# Fitting a nanobody to a CBS domain-containing protein

This site mixes nonpolar helical surface with aspartates and arginines, so a binder must cover greasy side chains without stranding charged ones away from water or a partner. The target is a CBS domain-containing protein from Actinomycetota, and the binder is a nanobody. All structures and effects on binding here come from computation, not experiment.

Target sequence: MLFELMEPEEADPVRQLMKYQKGTAGSVMTSEPVILTPDTTVAEALARIREPQLPPAVAAQVFVTRAPMATPTGRYLGIVHFQRLLREPPAEILGGVLDSGIDPLRPETPMVEVTRQMATYDLVALPVVDGANRLVGAVTVDDVLDHSLPPDWRDRDAPPGGASG

Starting nanobody: QVQLQESGGGLVQPGGSLRLSCAASGSISILSVMGWYRQTPGNQRELVATITILGRTKYADSLKGRFTISRENAENTVYLQMNSLKPEDTAIYYCKYEELLVDLSTESYWGQGTQVTVSS

Numbering runs sequentially along each chain, without an antibody scheme. Every substitution is in the nanobody, and each mutant is built on the current lead, initially the starting design.

## Mutant 1

Glu98 to Thr and Leu100 to Phe both alter CDR3. Glu98 rests against target Trp153, and Leu100 against target Thr115 and Ser148. Carrying these substitutions, the modelled complex appears far less stable than the current lead. No reliable pose emerges, so neither change can be singled out.

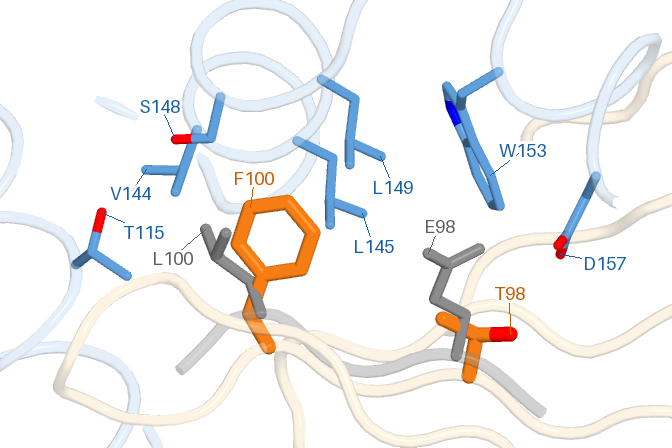
Leu100 to Phe and Glu98 to Thr near target Thr115, Ser148 and Trp153, with old side chains gray, new ones orange and target residues blue. Each close-up shows one of several predicted models, with close polar atoms joined by dashes; only those that persist from model to model count as bonds in the text.

## Mutant 2

Ile30 to Arg in CDR1 comes with Thr52 to Lys in CDR2. Ile30 touches target Asp122, Leu123 and Val141, while Thr52 hydrogen-bonds to target Asp142 and touches Leu145. The pair is likely a major setback for predicted binding. The model cannot place the nanobody with confidence. Despite the nearby aspartates, long cations may fit poorly against the nonpolar residues.

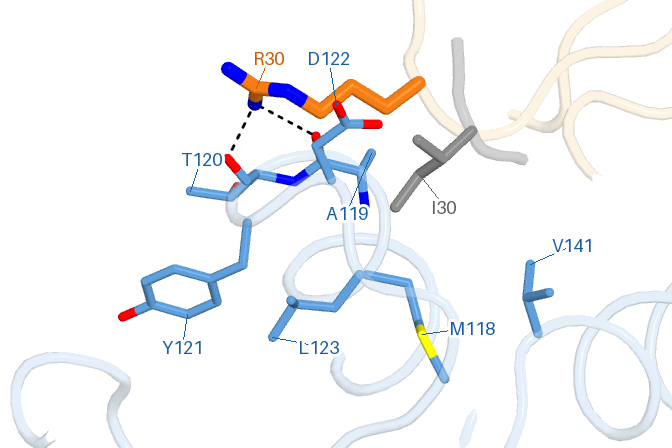
Ile30 to Arg near target Asp122, Leu123 and Val141.

## Mutant 3

Leu54 to Phe changes a CDR2 residue lying against target Ala57, Val124 and Val141. Leu100 to Lys changes the contact with target Thr115 and Ser148. Predicted outcome: a much looser binder than the current lead. The pose is uncertain; crowding by the ring or burial of the charge could be responsible.

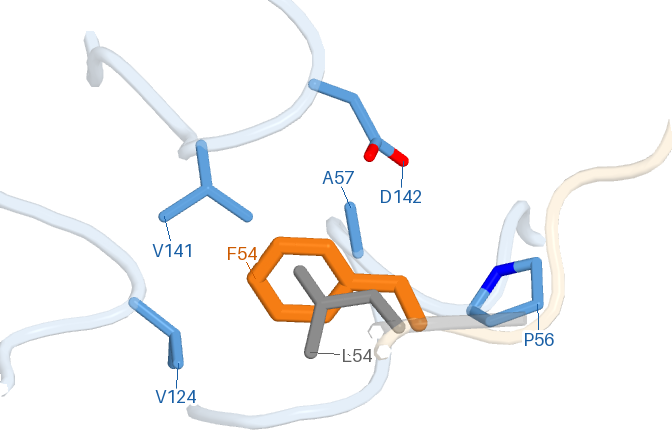
Leu54 to Phe, overlaid on the earlier pose, near target Ala57, Val124 and Val141.

## Mutant 4

Ile30 to Val and Val33 to Ile shorten one CDR1 side chain and lengthen another. Ile30 meets target Asp122, Leu123 and Val141, and Val33 meets target Leu145. With both, the computed complex appears more stable, and this mutant becomes the current lead.

Val30 exchanges target Leu123 for Val124, Ile33 reaches Trp153 as well as Leu145, and the nanobody's framework Arg45 gains target Pro159. Better nonpolar packing is a plausible reason, though the credit cannot be divided.

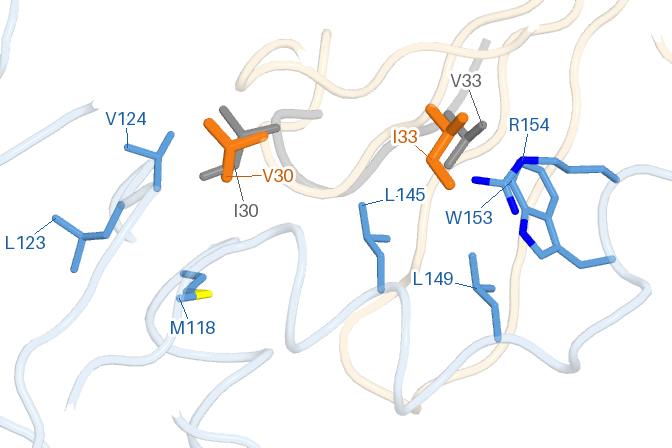
Ile30 to Val and Val33 to Ile near target Leu123, Val124, Leu145 and Trp153.

## Mutant 5

Leu31 to Thr is paired with Leu100 to Gln. Leu31, in CDR1, sits between target helices, against Thr115, Met118, Ala119, Val141, Val144 and Leu145. Leu100 adjoins it on target Thr115, Leu145 and Ser148. These substitutions are likely a severe setback in predicted affinity. No dependable pose results, perhaps because polar groups compensate poorly for the lost leucine packing.

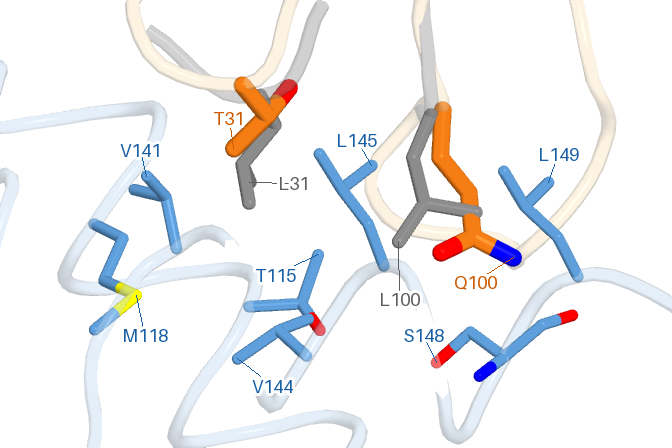
Leu31 to Thr and Leu100 to Gln, overlaid on the earlier pose, near target Met118, Val141 and Leu145.

## Mutant 6

Leu54 to Ile moves a branch point beside target Ala57, Val124 and Val141. Val102 to Asp puts an acid where CDR3 touches target Arg116. Binding is expected to be far looser than for the current lead. A salt bridge to Arg116 looks possible on paper, but there is no trustworthy pose to show one or to explain the loss.

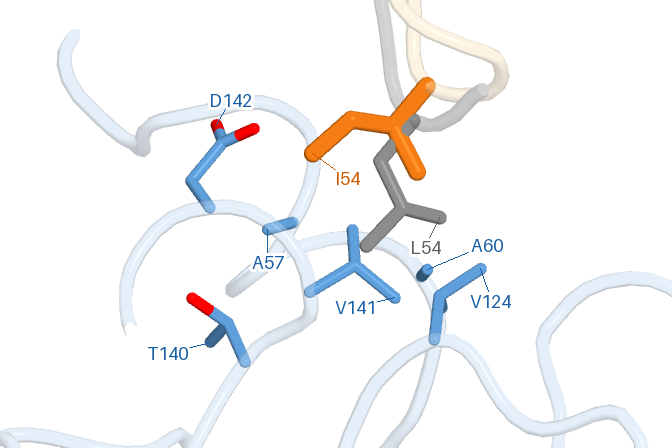
Leu54 to Ile near target Ala57, Val124 and Val141.

## Mutant 7

Ser32 to Ile enlarges a CDR1 residue that only grazes target Leu145. Thr50 to Pro replaces a CDR2 residue that lies against target Arg154 and hydrogen-bonds to it. The modelled complex appears much less stable than the current lead, and its pose is unresolved. Proline lacks the hydroxyl and may distort the backbone, although Ile32 could also contribute.

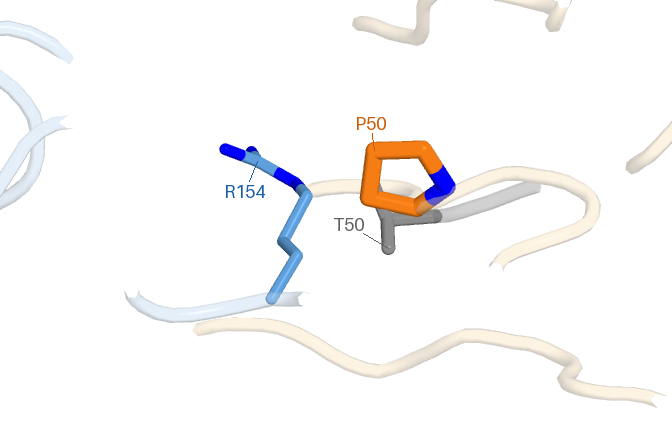
Thr50 to Pro, overlaid on the earlier pose, beside target Arg154.

## Mutant 8

Ser32 to Gly removes the side chain brushing target Leu145. Glu98 to Ile replaces an acid that touches target Trp153 and forms a salt bridge with Arg156, but also lies near Asp157. The pair is likely an improvement in predicted binding and carries forward as the current lead.

Gly32 makes no persistent target contact, and Ile98 stays on Trp153. A nonpolar partner for the indole, free of repulsion from Asp157, may outweigh the lost salt bridge. Glycine could also help by relaxing CDR1.

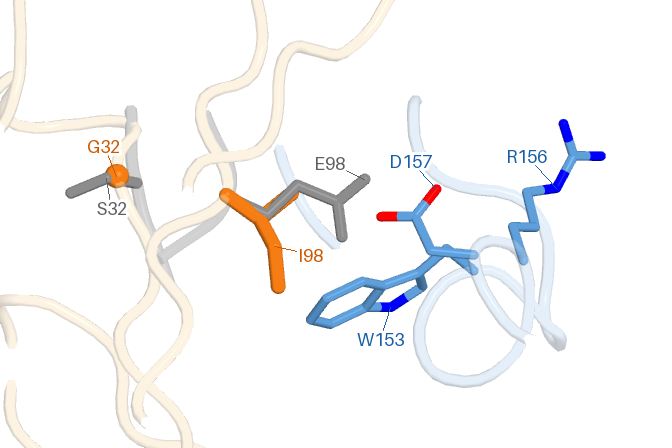
Glu98 to Ile and Ser32 to Gly, with target Trp153, Arg156 and Asp157.

## Mutant 9

Leu31 to Phe puts a ring into the patch around target Met118, Val141 and Leu145. Lys58 to Arg keeps a positive CDR2 charge against target Arg154. Predicted outcome: binding about on par with the current lead, which stays.

Phe31 keeps the leucine's partners except target Ala119, and Arg58 still faces a like charge. Nanobody Val30 loses target Met118 and Val124, and Leu54 loses target Val141. The ring seems to fit at some cost to its neighbours.

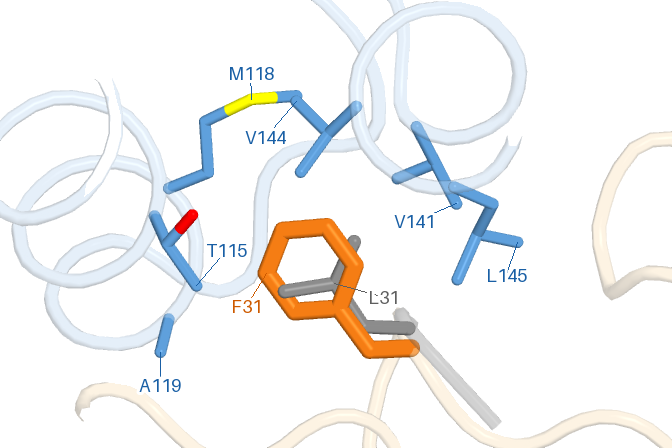
Leu31 to Phe among target Thr115, Met118, Val141 and Leu145.

## Mutant 10

Thr52 to Val swaps a methyl for the hydroxyl that hydrogen-bonds to target Asp142. Leu100 to Val shortens the side chain on target Leu145 and Ser148. Carrying both, the computed complex appears less stable than the current lead.

Val52 retains only target Leu145, while Val100 shifts to Leu149. Nanobody Leu31 also loses target Leu145. Despite small gains elsewhere, the missing hydrogen bond and thinner cover over Leu145 could explain the decline.

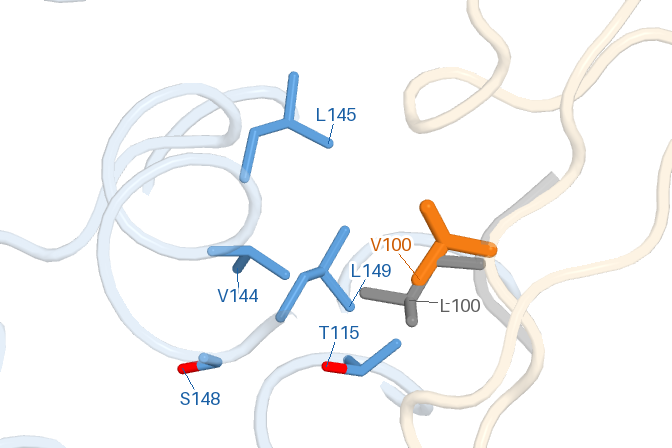
Leu100 to Val near target Leu145, Ser148 and Leu149.

## Mutant 11

Leu31 to Asn places an amide in the patch between the target helices. Leu104 to Ile reshapes a CDR3 contact with target Met111, Val112 and Thr115. This combination is likely a large setback for predicted binding.

The pose shifts, Asn31 only skims the patch, and Ile104 loses target Met111. Nanobody Ser29 and the Val30 backbone gain hydrogen bonds to target Asp122, which apparently cannot make up for the lost packing.

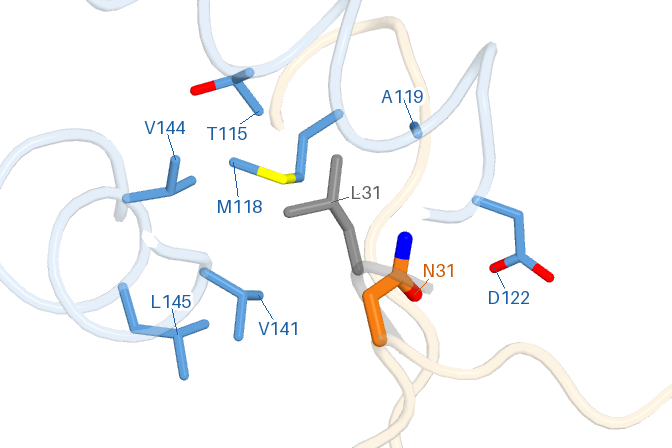
Leu31 to Asn near target Met118, Ala119, Asp122 and Val141.

## Mutant 12

Leu31 to Ser and Leu100 to Asp replace the leucines that share target Leu145 and reach Met118 and Ser148, respectively. The expectation is a far looser binder than the current lead. No convincing pose is found. Serine probably leaves the patch unfilled, and aspartate would be costly to bury beside it.

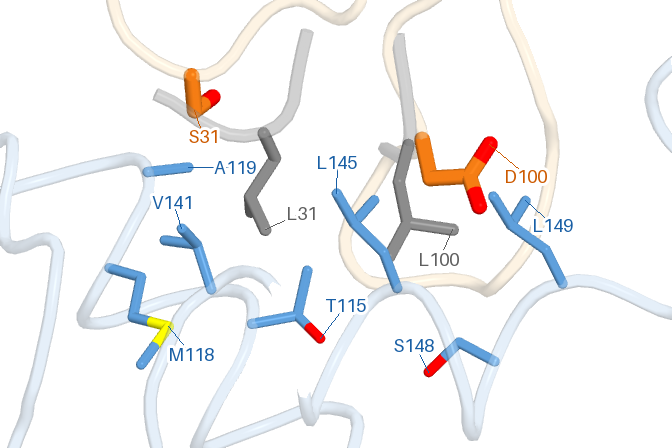
Leu31 to Ser and Leu100 to Asp, overlaid on the earlier pose, near target Met118, Leu145 and Ser148.

## Mutant 13

Val30 to Tyr adds bulk against target Met118, Asp122, Val124 and Val141. Leu100 to Thr puts a shorter, polar residue by target Leu145 and Ser148. The predicted complex appears far less stable than the current lead. With the pose in doubt, crowding at position 30 and lost packing at 100 remain only possibilities.

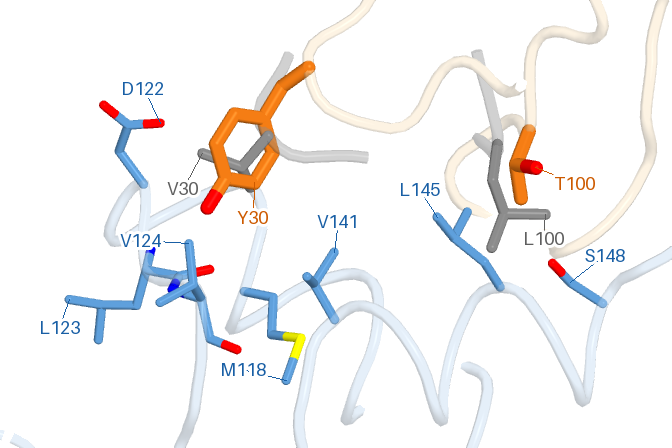
Val30 to Tyr and Leu100 to Thr near target Asp122, Val124 and Leu145.

## Mutant 14

Leu31 to Thr shrinks the residue between the target helices, while Leu100 to Phe enlarges its neighbour on target Leu145 and Ser148. The exchange is likely a major setback in modelled affinity.

Thr31 keeps only target Val141. Phe100 spreads across target Thr115, Ala119, Val141, Val144, Leu145 and Leu149, taking over much of the vacated patch, while nanobody Val30 loses target Met118 and Val141. Filling this space from CDR3 seems a poor replacement for filling it from CDR1.

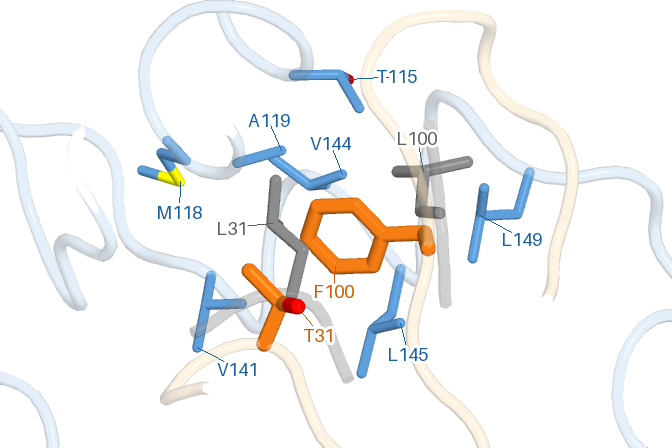
Leu100 to Phe and Leu31 to Thr among target Thr115, Val141, Val144 and Leu145.

## Mutant 15

Asp103 to Met and Ser108 to Lys both lie in CDR3. Asp103 has a glancing contact with target Val112, and Ser108 hydrogen-bonds to target Asp157. Predicted outcome: a looser binder than the current lead.

Met103 remains marginal, Lys108 forms a salt bridge with Asp157, and nanobody Thr52 loses its packing against target Asp142. The contacts do not clearly explain the decline.

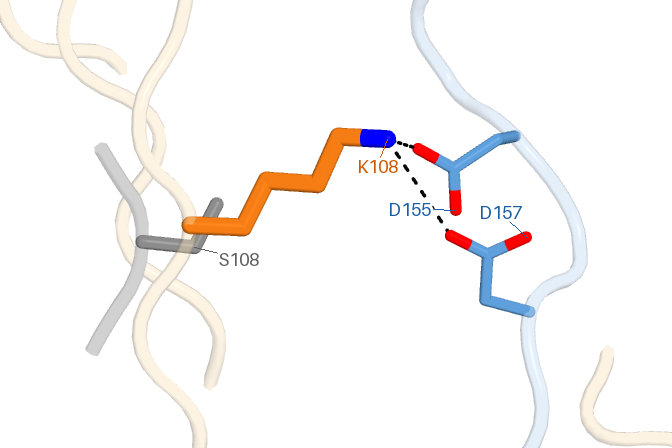
Ser108 to Lys near target Asp155 and Asp157.

## Mutant 16

Leu31 to Tyr brings a phenol to the patch around target Met118 and Val144. Thr106 to Gln lengthens a CDR3 residue just touching target Leu149. With these substitutions, the modelled complex appears much less stable than the current lead.

Gln106 settles against Leu149, but Tyr31 retains only target Val141, and nanobody Val30 loses target Met118, Asp122 and Val124. Since phenylalanine fits here in mutant 9, the added hydroxyl is a reasonable suspect.

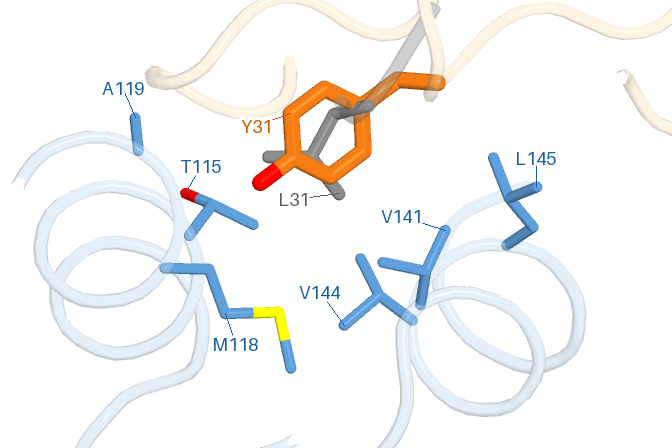
Leu31 to Tyr near target Met118, Val141 and Val144.

## Mutant 17

Thr50 to Gly removes a side chain that touches target Trp153 and hydrogen-bonds to Arg154. Leu100 to Tyr enlarges the contact with target Leu145 and Ser148. Together they are likely a severe setback for predicted binding. The nanobody has no reliable placement, possibly reflecting the lost hydrogen bond, an ill-fitting phenol, or both.

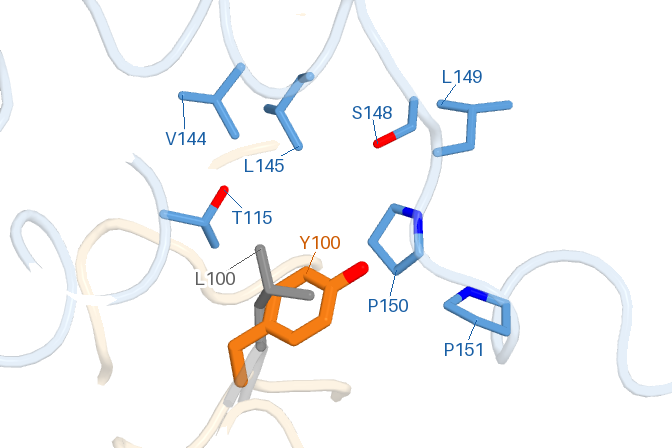
Leu100 to Tyr near target Leu145, Ser148 and Leu149.

## Mutant 18

Leu31 to Phe, in the patch between the target helices, is paired with Glu107 to Val, at a CDR3 position without lasting target contact. Binding is predicted to be tighter, and this mutant becomes the current lead.

Phe31 keeps all the leucine's partners, including target Ala119, while Val107 stays clear of the target. Nanobody Ile53 gains target Val141 as Leu54 loses it, and Val30 loses target Met118. The ring may fill the patch better, or removing Glu107 may suit an acid-rich target. Because Phe31 with Arg58 makes little difference, the ring alone cannot be credited.

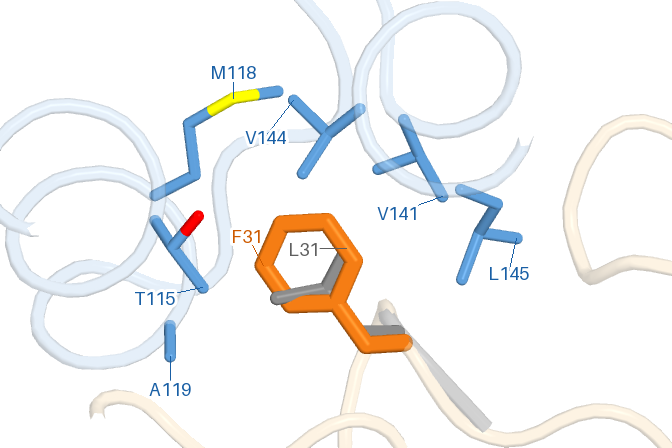
Leu31 to Phe among target Met118, Ala119, Val141 and Leu145.

## The resulting design

Mutant 18 is the best overall, with a confidently modelled interface and far better predicted binding than the start. It carries Ile30 to Val, Leu31 to Phe, Ser32 to Gly, Val33 to Ile, Glu98 to Ile and Glu107 to Val.

Final nanobody: QVQLQESGGGLVQPGGSLRLSCAASGSISVFGIMGWYRQTPGNQRELVATITILGRTKYADSLKGRFTISRENAENTVYLQMNSLKPEDTAIYYCKYIELLVDLSTVSYWGQGTQVTVSS

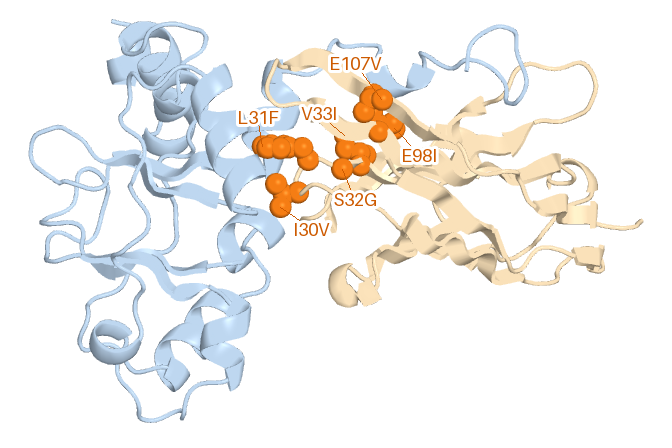
The whole final complex, with the target pale blue, the nanobody pale orange and side chains that differ from the start as orange spheres.

## What the target wants

The predictions favor a nonpolar centre. Nanobody position 31 suits Phe or Leu, filling the patch formed by target Thr115, Met118, Ala119, Val141, Val144 and Leu145. Around it they favor compact Val30 on target Val124, Ile33 and Ile98 on target Trp153, and Leu100 on target Leu145 and Ser148. Nanobody Leu54 covers target Ala57 and Val124, while Val102 and Leu104 line the helix bearing target Val112 and Arg116.

At the edge, the favored designs retain polar partners: nanobody Thr52 for target Asp142, Arg56 for target Asp142 and Asp146, and Thr50 for target Arg154.

The predictions argue against polar side chains at 31, long or bulky ones at 30, and losing the threonines at 50 and 52. Every mutant replacing Leu100 also fares worse, and adding a charge near an opposite one is no guarantee of a gain. Since all substitutions come in pairs, these preferences for individual positions remain inferences.